# A minibinder for an Acidobacteriota helix-turn-helix protein

The starting design was a 94-residue minibinder that laid its first strand alongside a strand of its target, a DNA binding HTH domain-containing protein from an Acidobacteriota bacterium. All structures and binding outcomes here were computed, not measured.

Target: MNTQPNATELNLEKVIKRHIEQVLHMTGYNQSQAARILGLPLSTLRSKMKKLSIETKGERKAVASYLPTSDLSPVDAAGASSS

Starting design: SPHVMIYEENGLISVVSMTKKGKYNIVYLPADIPLSSENLKIFRMLPGMSKEEIKRLLKENGFNLDDVDVEEKEESELSEKEKEMVEDFKAALQ

Predicted structure:
């Protein structure tokens, strides 16, 4: 009676994982944008990714290193000449 | 520990700081948030704050908490990628 093409995959966890992975792929693995598309808070998306063993992709890069101004030289932490 | 490191990866900015009790707070925000002097000033306030204090600070400064993830973790609770950030954080303390 049912002609739907996805009838063979009924495991809910697998369907959820695949859907999240597809949205992540669509956004170039932009998690903030993926969360907005999925209608989830970012923290919820990230929790689901951990639970479902969905790997992040891409390279991490340090952008800045800062120390609190009250006790610190701004030269290193405030980035006066660094980065 | 009193400093902040900021990373960018996968459409997120990650802001790493330490609580007064030596746990790590990692704040994940959308990478489209500008690293303006105003926002950097806010991020530099994070050292010593708890997860709840950080969320309140961000909300009071106009961040949408639905776009933010604040994780307060002991070193043993860090993911593999988070461990890399914390290793860099610890090296910067030296």
């Amino acid at each position: 009676m049912n002609t739907q093409p996805n009838a063979t995959e009924l495991n809910l966890e697998k369907v959820i994982k695949r859907h999240i992975e597809q949205v992540l792929h669509m956004t170039g693995y932009n998690q903030s944008q993926a969360a907005r598309i999925l209608g989830l808070p970012l923290s919820t998306l990230r929790s689901k990714m951990k639970k479902l063993s969905i790997e992040t992709k891409g390279e991490r890069k340090a952008v800045a290193s800062y120390l609190p101004t009250s006790d610190l030289s701004p030269v290193d932490a405030a980035g006066a000449s660094s980065s | 520990s009193p400093h902040v490191m900021i990373y960018e990866e996968n459409g997120l900015i990650s802001v790493v700081s330490m609580t007064k009790k030596g746990k790590y707070n990692i704040v994940y925000l959308p990478a489209d948030i500008p690293l303006s002097s105003e926002n950097l000033k806010i991020f530099r306030m994070l050292p010593g704050m708890s997860k709840e204090e950080i969320k309140r600070l961000l909300k009071e400064n106009g961040f949408n908490l639905d776009d933010v993830d604040v994780e307060e973790k002991e070193e043993s609770e860090l993911s593999e990628k988070e461990k890399e950030m914390v290793e860099d954080f610890k090296a910067a303390l030296q």

Binder Val4, Ile6 and Glu8 formed backbone hydrogen bonds along the target strand from Lys61 to Tyr66. Binder Leu12 rested against the target's helices, while acidic side chains paired with target Arg36, Arg46, Lys50 and Arg60.

## Aspartate in place of Glu9, lysine of Gly11, serine of Asp66, asparagine of Asp69

The modelled interaction got far weaker. This candidate could not be placed reliably. Binder Glu9 had lain along target Gly58 to Arg60, and Asp69 had paired with target Arg46, so removing two acids and adding a lysine may have suited this basic surface poorly.

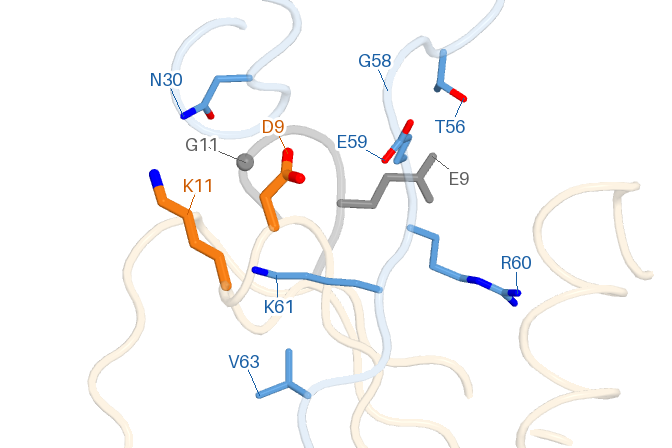
Aspartate in place of Glu9 and lysine in place of Gly11 on the earlier pose, with old side chains gray, new ones orange, and target residues including Asn30 and Arg60 blue. Each close-up shows one of several predicted models, with close polar atoms joined by dashes; the text counts only contacts that most of the models share.

## Glutamine in place of Pro2, phenylalanine of Gly11, tryptophan of Tyr28, leucine of Asp69

The predicted effect was strongly negative, and no dependable pose emerged. Binder Tyr28 and Asp69 had both met target Arg46. Leucine cannot form a salt bridge and the larger rings may have crowded the site, but neither explanation was isolated.

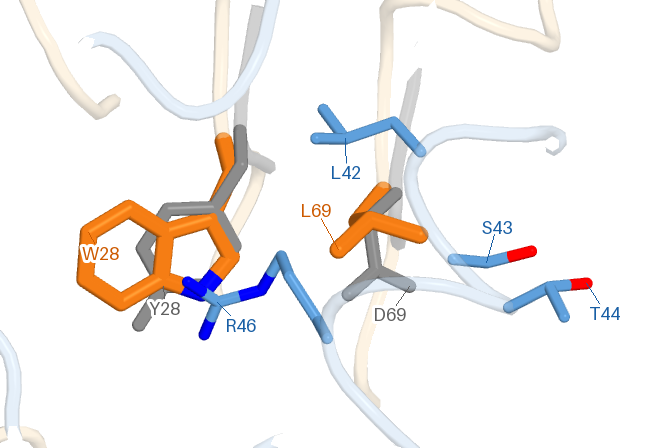
Leucine in place of Asp69 and tryptophan in place of Tyr28, laid onto the earlier pose near target Leu42 and Arg46.

## Isoleucine in place of Val4

The modelled interaction got stronger, making this the best design so far. Isoleucine kept the backbone hydrogen bond to target Tyr66 and added packing against it, probably through its extra carbon. Elsewhere, binder Arg44 gained a salt bridge to target Asp71, while binder Asn10 lost its bond to target Lys57.

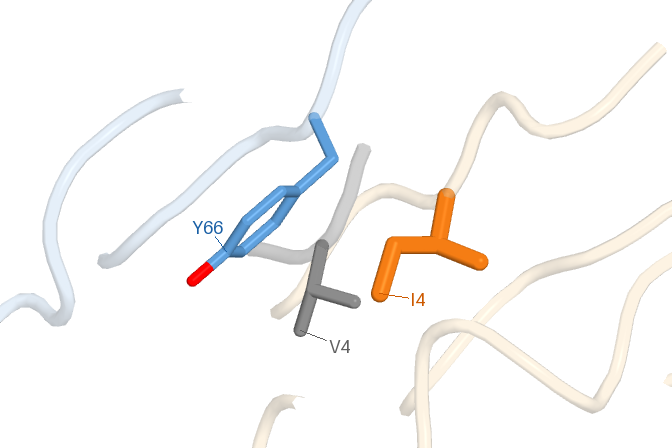
Isoleucine in place of Val4, beside target Tyr66.

## Methionine in place of Asn10, leucine of Ser36, phenylalanine of Leu40, glutamate of Val68

These substitutions had a large negative predicted effect and left the pose uncertain. Binder Asn10 had contacted target Gln31 and Thr56, and binder Leu40 had leaned on target Tyr66. Larger side chains may have disturbed either fit.

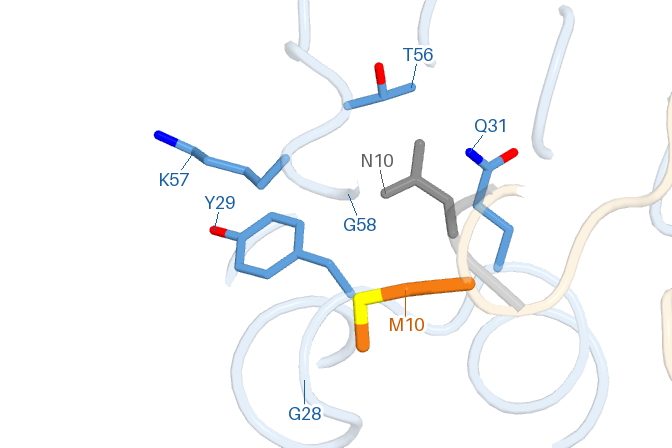
Methionine in place of Asn10, near target Gln31 and Thr56.

## Threonine in place of Asp32, serine of Met45, isoleucine of Val68, proline of Lys81

The predicted effect was positive, and all four substitutions were carried forward. Binder Lys81 had hydrogen-bonded to target Thr56, whereas proline's backbone bonded to target Arg60. Binder positions 32 and 45 had no lasting contact immediately before or after, and position 68 still only grazed the target. No single substitution could be credited.

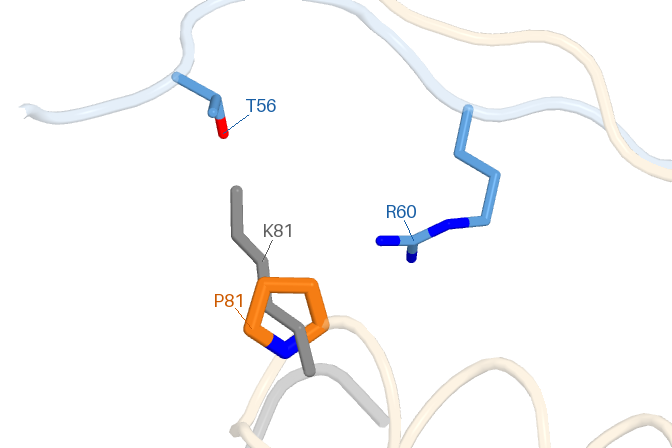
Proline in place of Lys81, with target Thr56 and Arg60.

## Asparagine in place of Glu9 and Arg44, tryptophan of Ile68, glycine of Ala92

Against the new best design, the modelled interaction got weaker. Binder position 9 lost its salt bridge to target Arg60 and its contact with Gly58, while binder position 44 no longer reached target Tyr66. Asparagine was probably too short for either role, and tryptophan added no real packing.

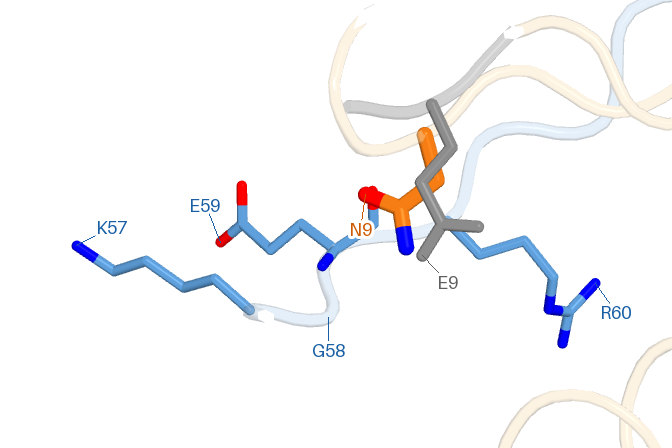
Asparagine in place of Glu9, beside target Lys57 to Arg60.

## Tyrosine in place of Pro81, tryptophan of Glu84

This pair made the modelled interaction much weaker, with no trustworthy placement. Both original residues had engaged target Arg60, so exchanging them for bulky, uncharged rings plausibly disrupted the arginine's surroundings.

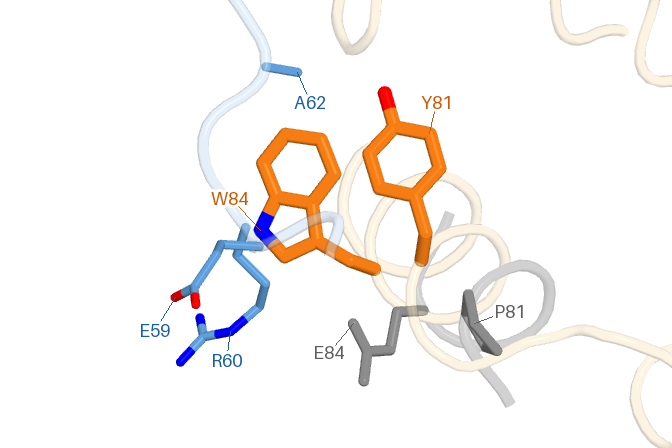
Tyrosine in place of Pro81 and tryptophan in place of Glu84, near target Glu59, Arg60 and Ala62.

## Methionine in place of His3, tyrosine of Ile68

Here the predicted effect was negative. Methionine touched target Leu67 and Pro68 but lacked histidine's hydrogen bond to the target Tyr66 backbone, and the new tyrosine stayed peripheral. Binder Glu9 also lost packing and its salt bridge to target Arg60, which may have contributed.

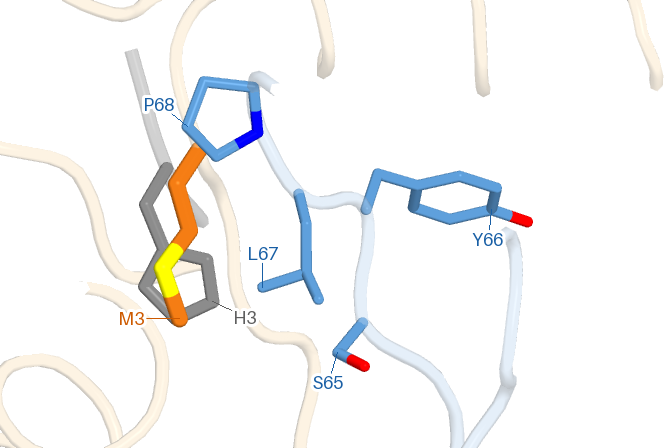
Methionine in place of His3, alongside target Ser65 to Pro68.

## Threonine in place of Ile68, aspartate of Glu71

The modelled interaction weakened. Binder Glu71 had bridged target Arg46 and Lys50, but the shorter aspartate reached only Lys50. Position 68 remained marginal, suggesting that the acid's reach mattered as well as its charge.

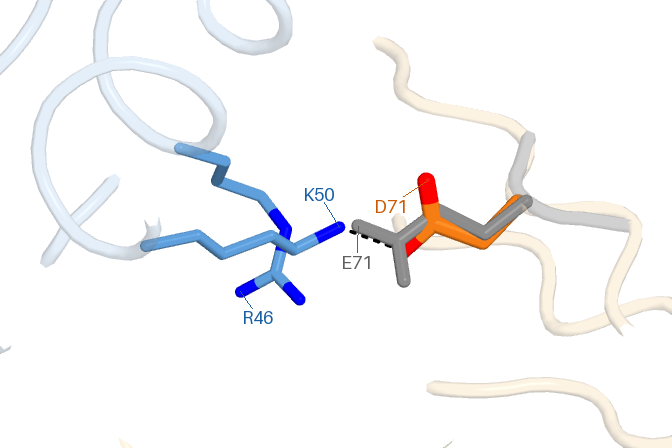
Aspartate in place of Glu71, with target Arg46 and Lys50.

## Valine in place of Leu12, glycine of Pro81

A strongly negative predicted effect followed. Valine still met target Gln31 and Leu42 but lost Ser32. Nearby contacts rearranged, costing hydrogen bonds from binder Tyr28 and Asp66 to target Arg46 and Leu42. Glycine kept the backbone bond to target Arg60, so the smaller side chain at position 12 seemed the likelier cause, though added flexibility could also have hurt.

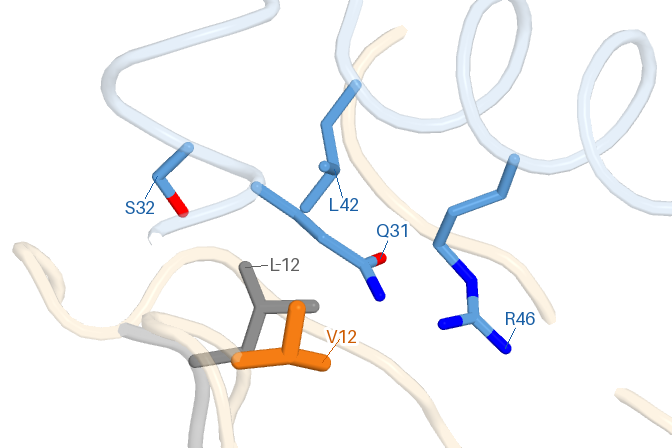
Valine in place of Leu12, among target Gln31, Ser32, Leu42 and Arg46.

## Serine in place of Asn10, isoleucine of Arg44

This candidate's modelled interaction was weaker. Serine kept the backbone bond to target Gln31 but stopped packing against it, and bonded to target Lys57 instead of Gly58. Isoleucine preserved contact with target Tyr66, so a looser fit around binder position 10 was a plausible explanation.

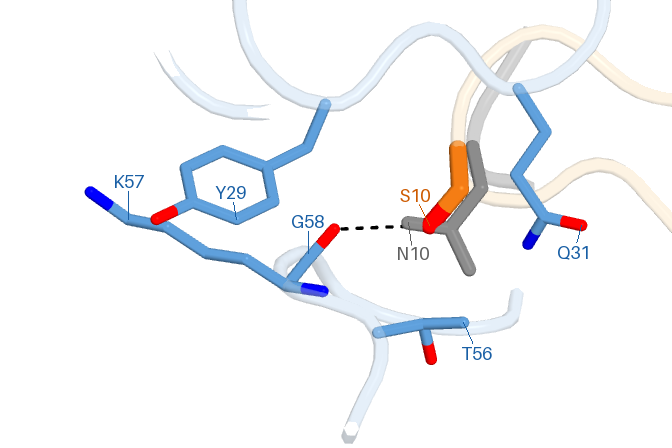
Serine in place of Asn10, near target Gln31, Lys57 and Gly58.

## Asparagine in place of Asp66, tyrosine of Lys73

The modelled interaction grew stronger, and both substitutions joined the best design so far. Binder Lys73 had held a positive charge close to target Lys50. Tyrosine hydrogen-bonded to that lysine instead, and binder Glu82 gained a salt bridge to it. Asparagine retained the backbone bond to target Leu42, making relief of repulsion the likelier, though unisolated, benefit.

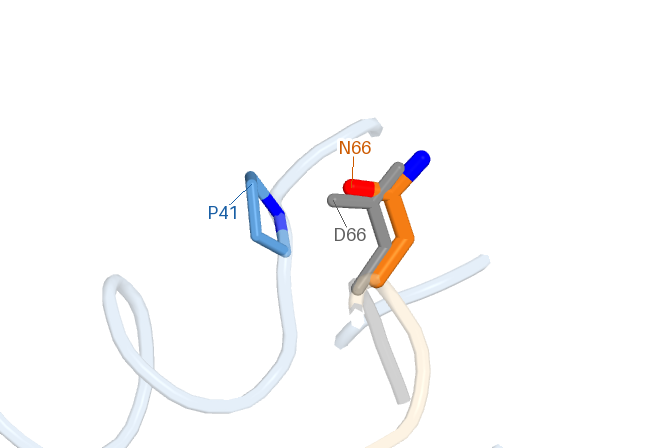
Asparagine in place of Asp66, beside target Pro41.

## Leucine in place of Met5, aspartate of Pro81

Together these had a negative predicted effect. Leucine lay against target Ser65 as methionine had, and aspartate formed a salt bridge with target Arg60, which proline by then only brushed. Binder His3 lost its bond to target Tyr66, but the contacts at the substituted positions did not explain the decline.

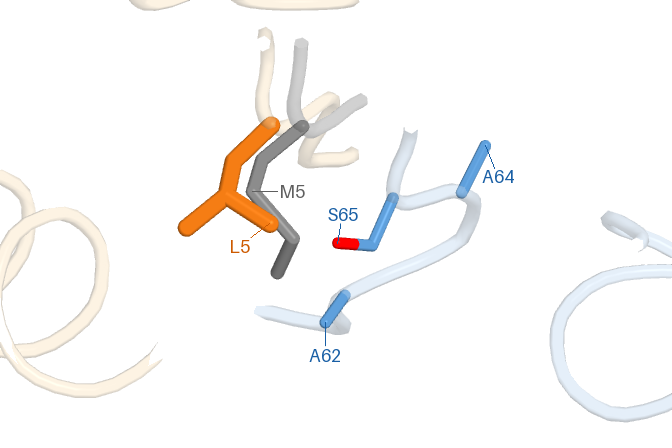
Leucine in place of Met5, near target Ala62, Ala64 and Ser65.

## Tyrosine in place of His3, glycine of Asn10

The predicted effect was about neutral, and neither substitution was kept. Tyrosine traded histidine's hydrogen bond for packing along target Ser65 to Leu67. Glycine kept only the backbone bond to target Gln31. Gains and losses may have cancelled.

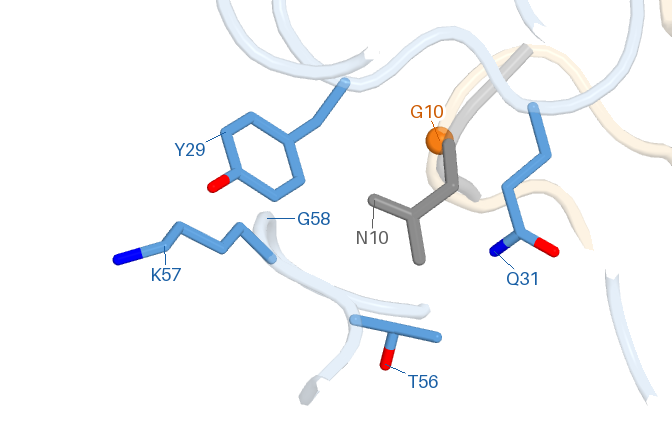
Glycine in place of Asn10, near target Gln31 and Gly58.

## Valine in place of Ile4, phenylalanine of Glu8 and Glu9, alanine of Leu35

The modelled interaction became far weaker. Backbone pairing survived at binder positions 4 and 8, but position 9 lost its salt bridge to target Arg60. Binder positions 6 and 35 fell away from target Val63, and binder His3 and Asn10 each lost a hydrogen bond. The damage was probably cumulative.

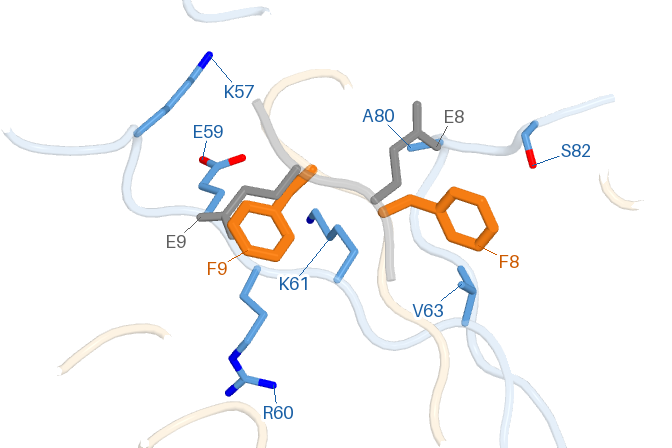
Phenylalanine in place of Glu8 and Glu9, near target Glu59, Arg60, Lys61 and Val63.

## Valine in place of Ile4, glycine of Asn10, glutamine of Arg44, aspartate of Pro81

For this candidate the predicted effect was negative. Valine gave up packing against target Tyr66, although glutamine maintained its own, and glycine lost the bonds to target Gln31 and Gly58. Aspartate paired with target Arg60, but binder Glu71 lost both salt bridges. One new charge pair apparently could not cover these losses.

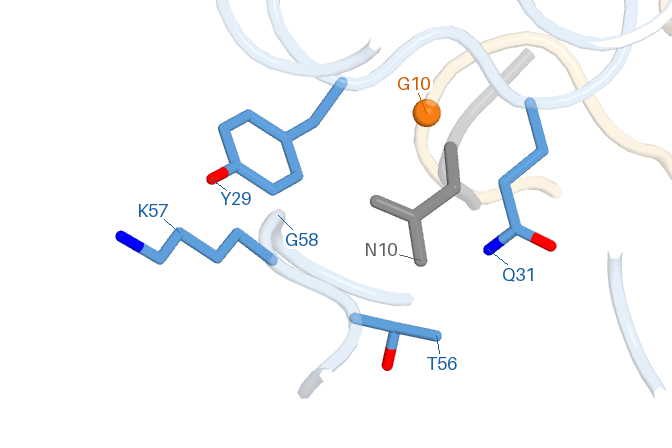
Glycine in place of Asn10, with target Tyr29, Gln31 and Thr56 to Gly58.

## The final design

The overall best was the candidate that introduced Asn66 and Tyr73, on top of binder Ile4, Thr32, Ser45, Ile68 and Pro81. Its modelled interaction was far stronger than the starting design's, and its interface was predicted with confidence.

Final design: SPHIMIYEENGLISVVSMTKKGKYNIVYLPATIPLSSENLKIFRSLPGMSKEEIKRLLKENGFNLNDIDVEEYEESELSEPEKEMVEDFKAALQ

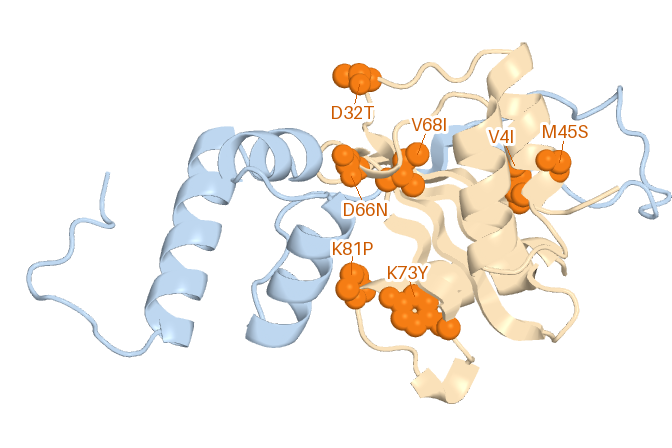
The final complex, with the target pale blue, the binder pale orange and side chains that differ from the start as orange spheres.

## What this target wants from a binder

The predictions favored backbone pairing through binder positions 4, 6 and 8, with isoleucines at 4 and 6 covering target Tyr66 and Val63. They also favored leucine at binder position 12 against the target's helices. Binder His3 and Asn10 supplied flanking hydrogen bonds, although tyrosine and glycine together were tolerated there.

Around the target's basic residues, the preferred binder had glutamates at 9 and 84 for Arg60, aspartate at 69 for Arg46, glutamates at 71 and 82 spanning Arg46 and Lys50, and a neutral hydrogen-bonding side chain at 73.

Most substitutions came in groups, so individual lessons remained inferences. The predictions argued against shortening or removing the acids at binder positions 9, 69, 71 and 84, shrinking binder Leu12, or facing target Lys50 with a positive charge. Large rings at binder position 68 and aspartate at 81 appeared only in candidates predicted to bind more weakly.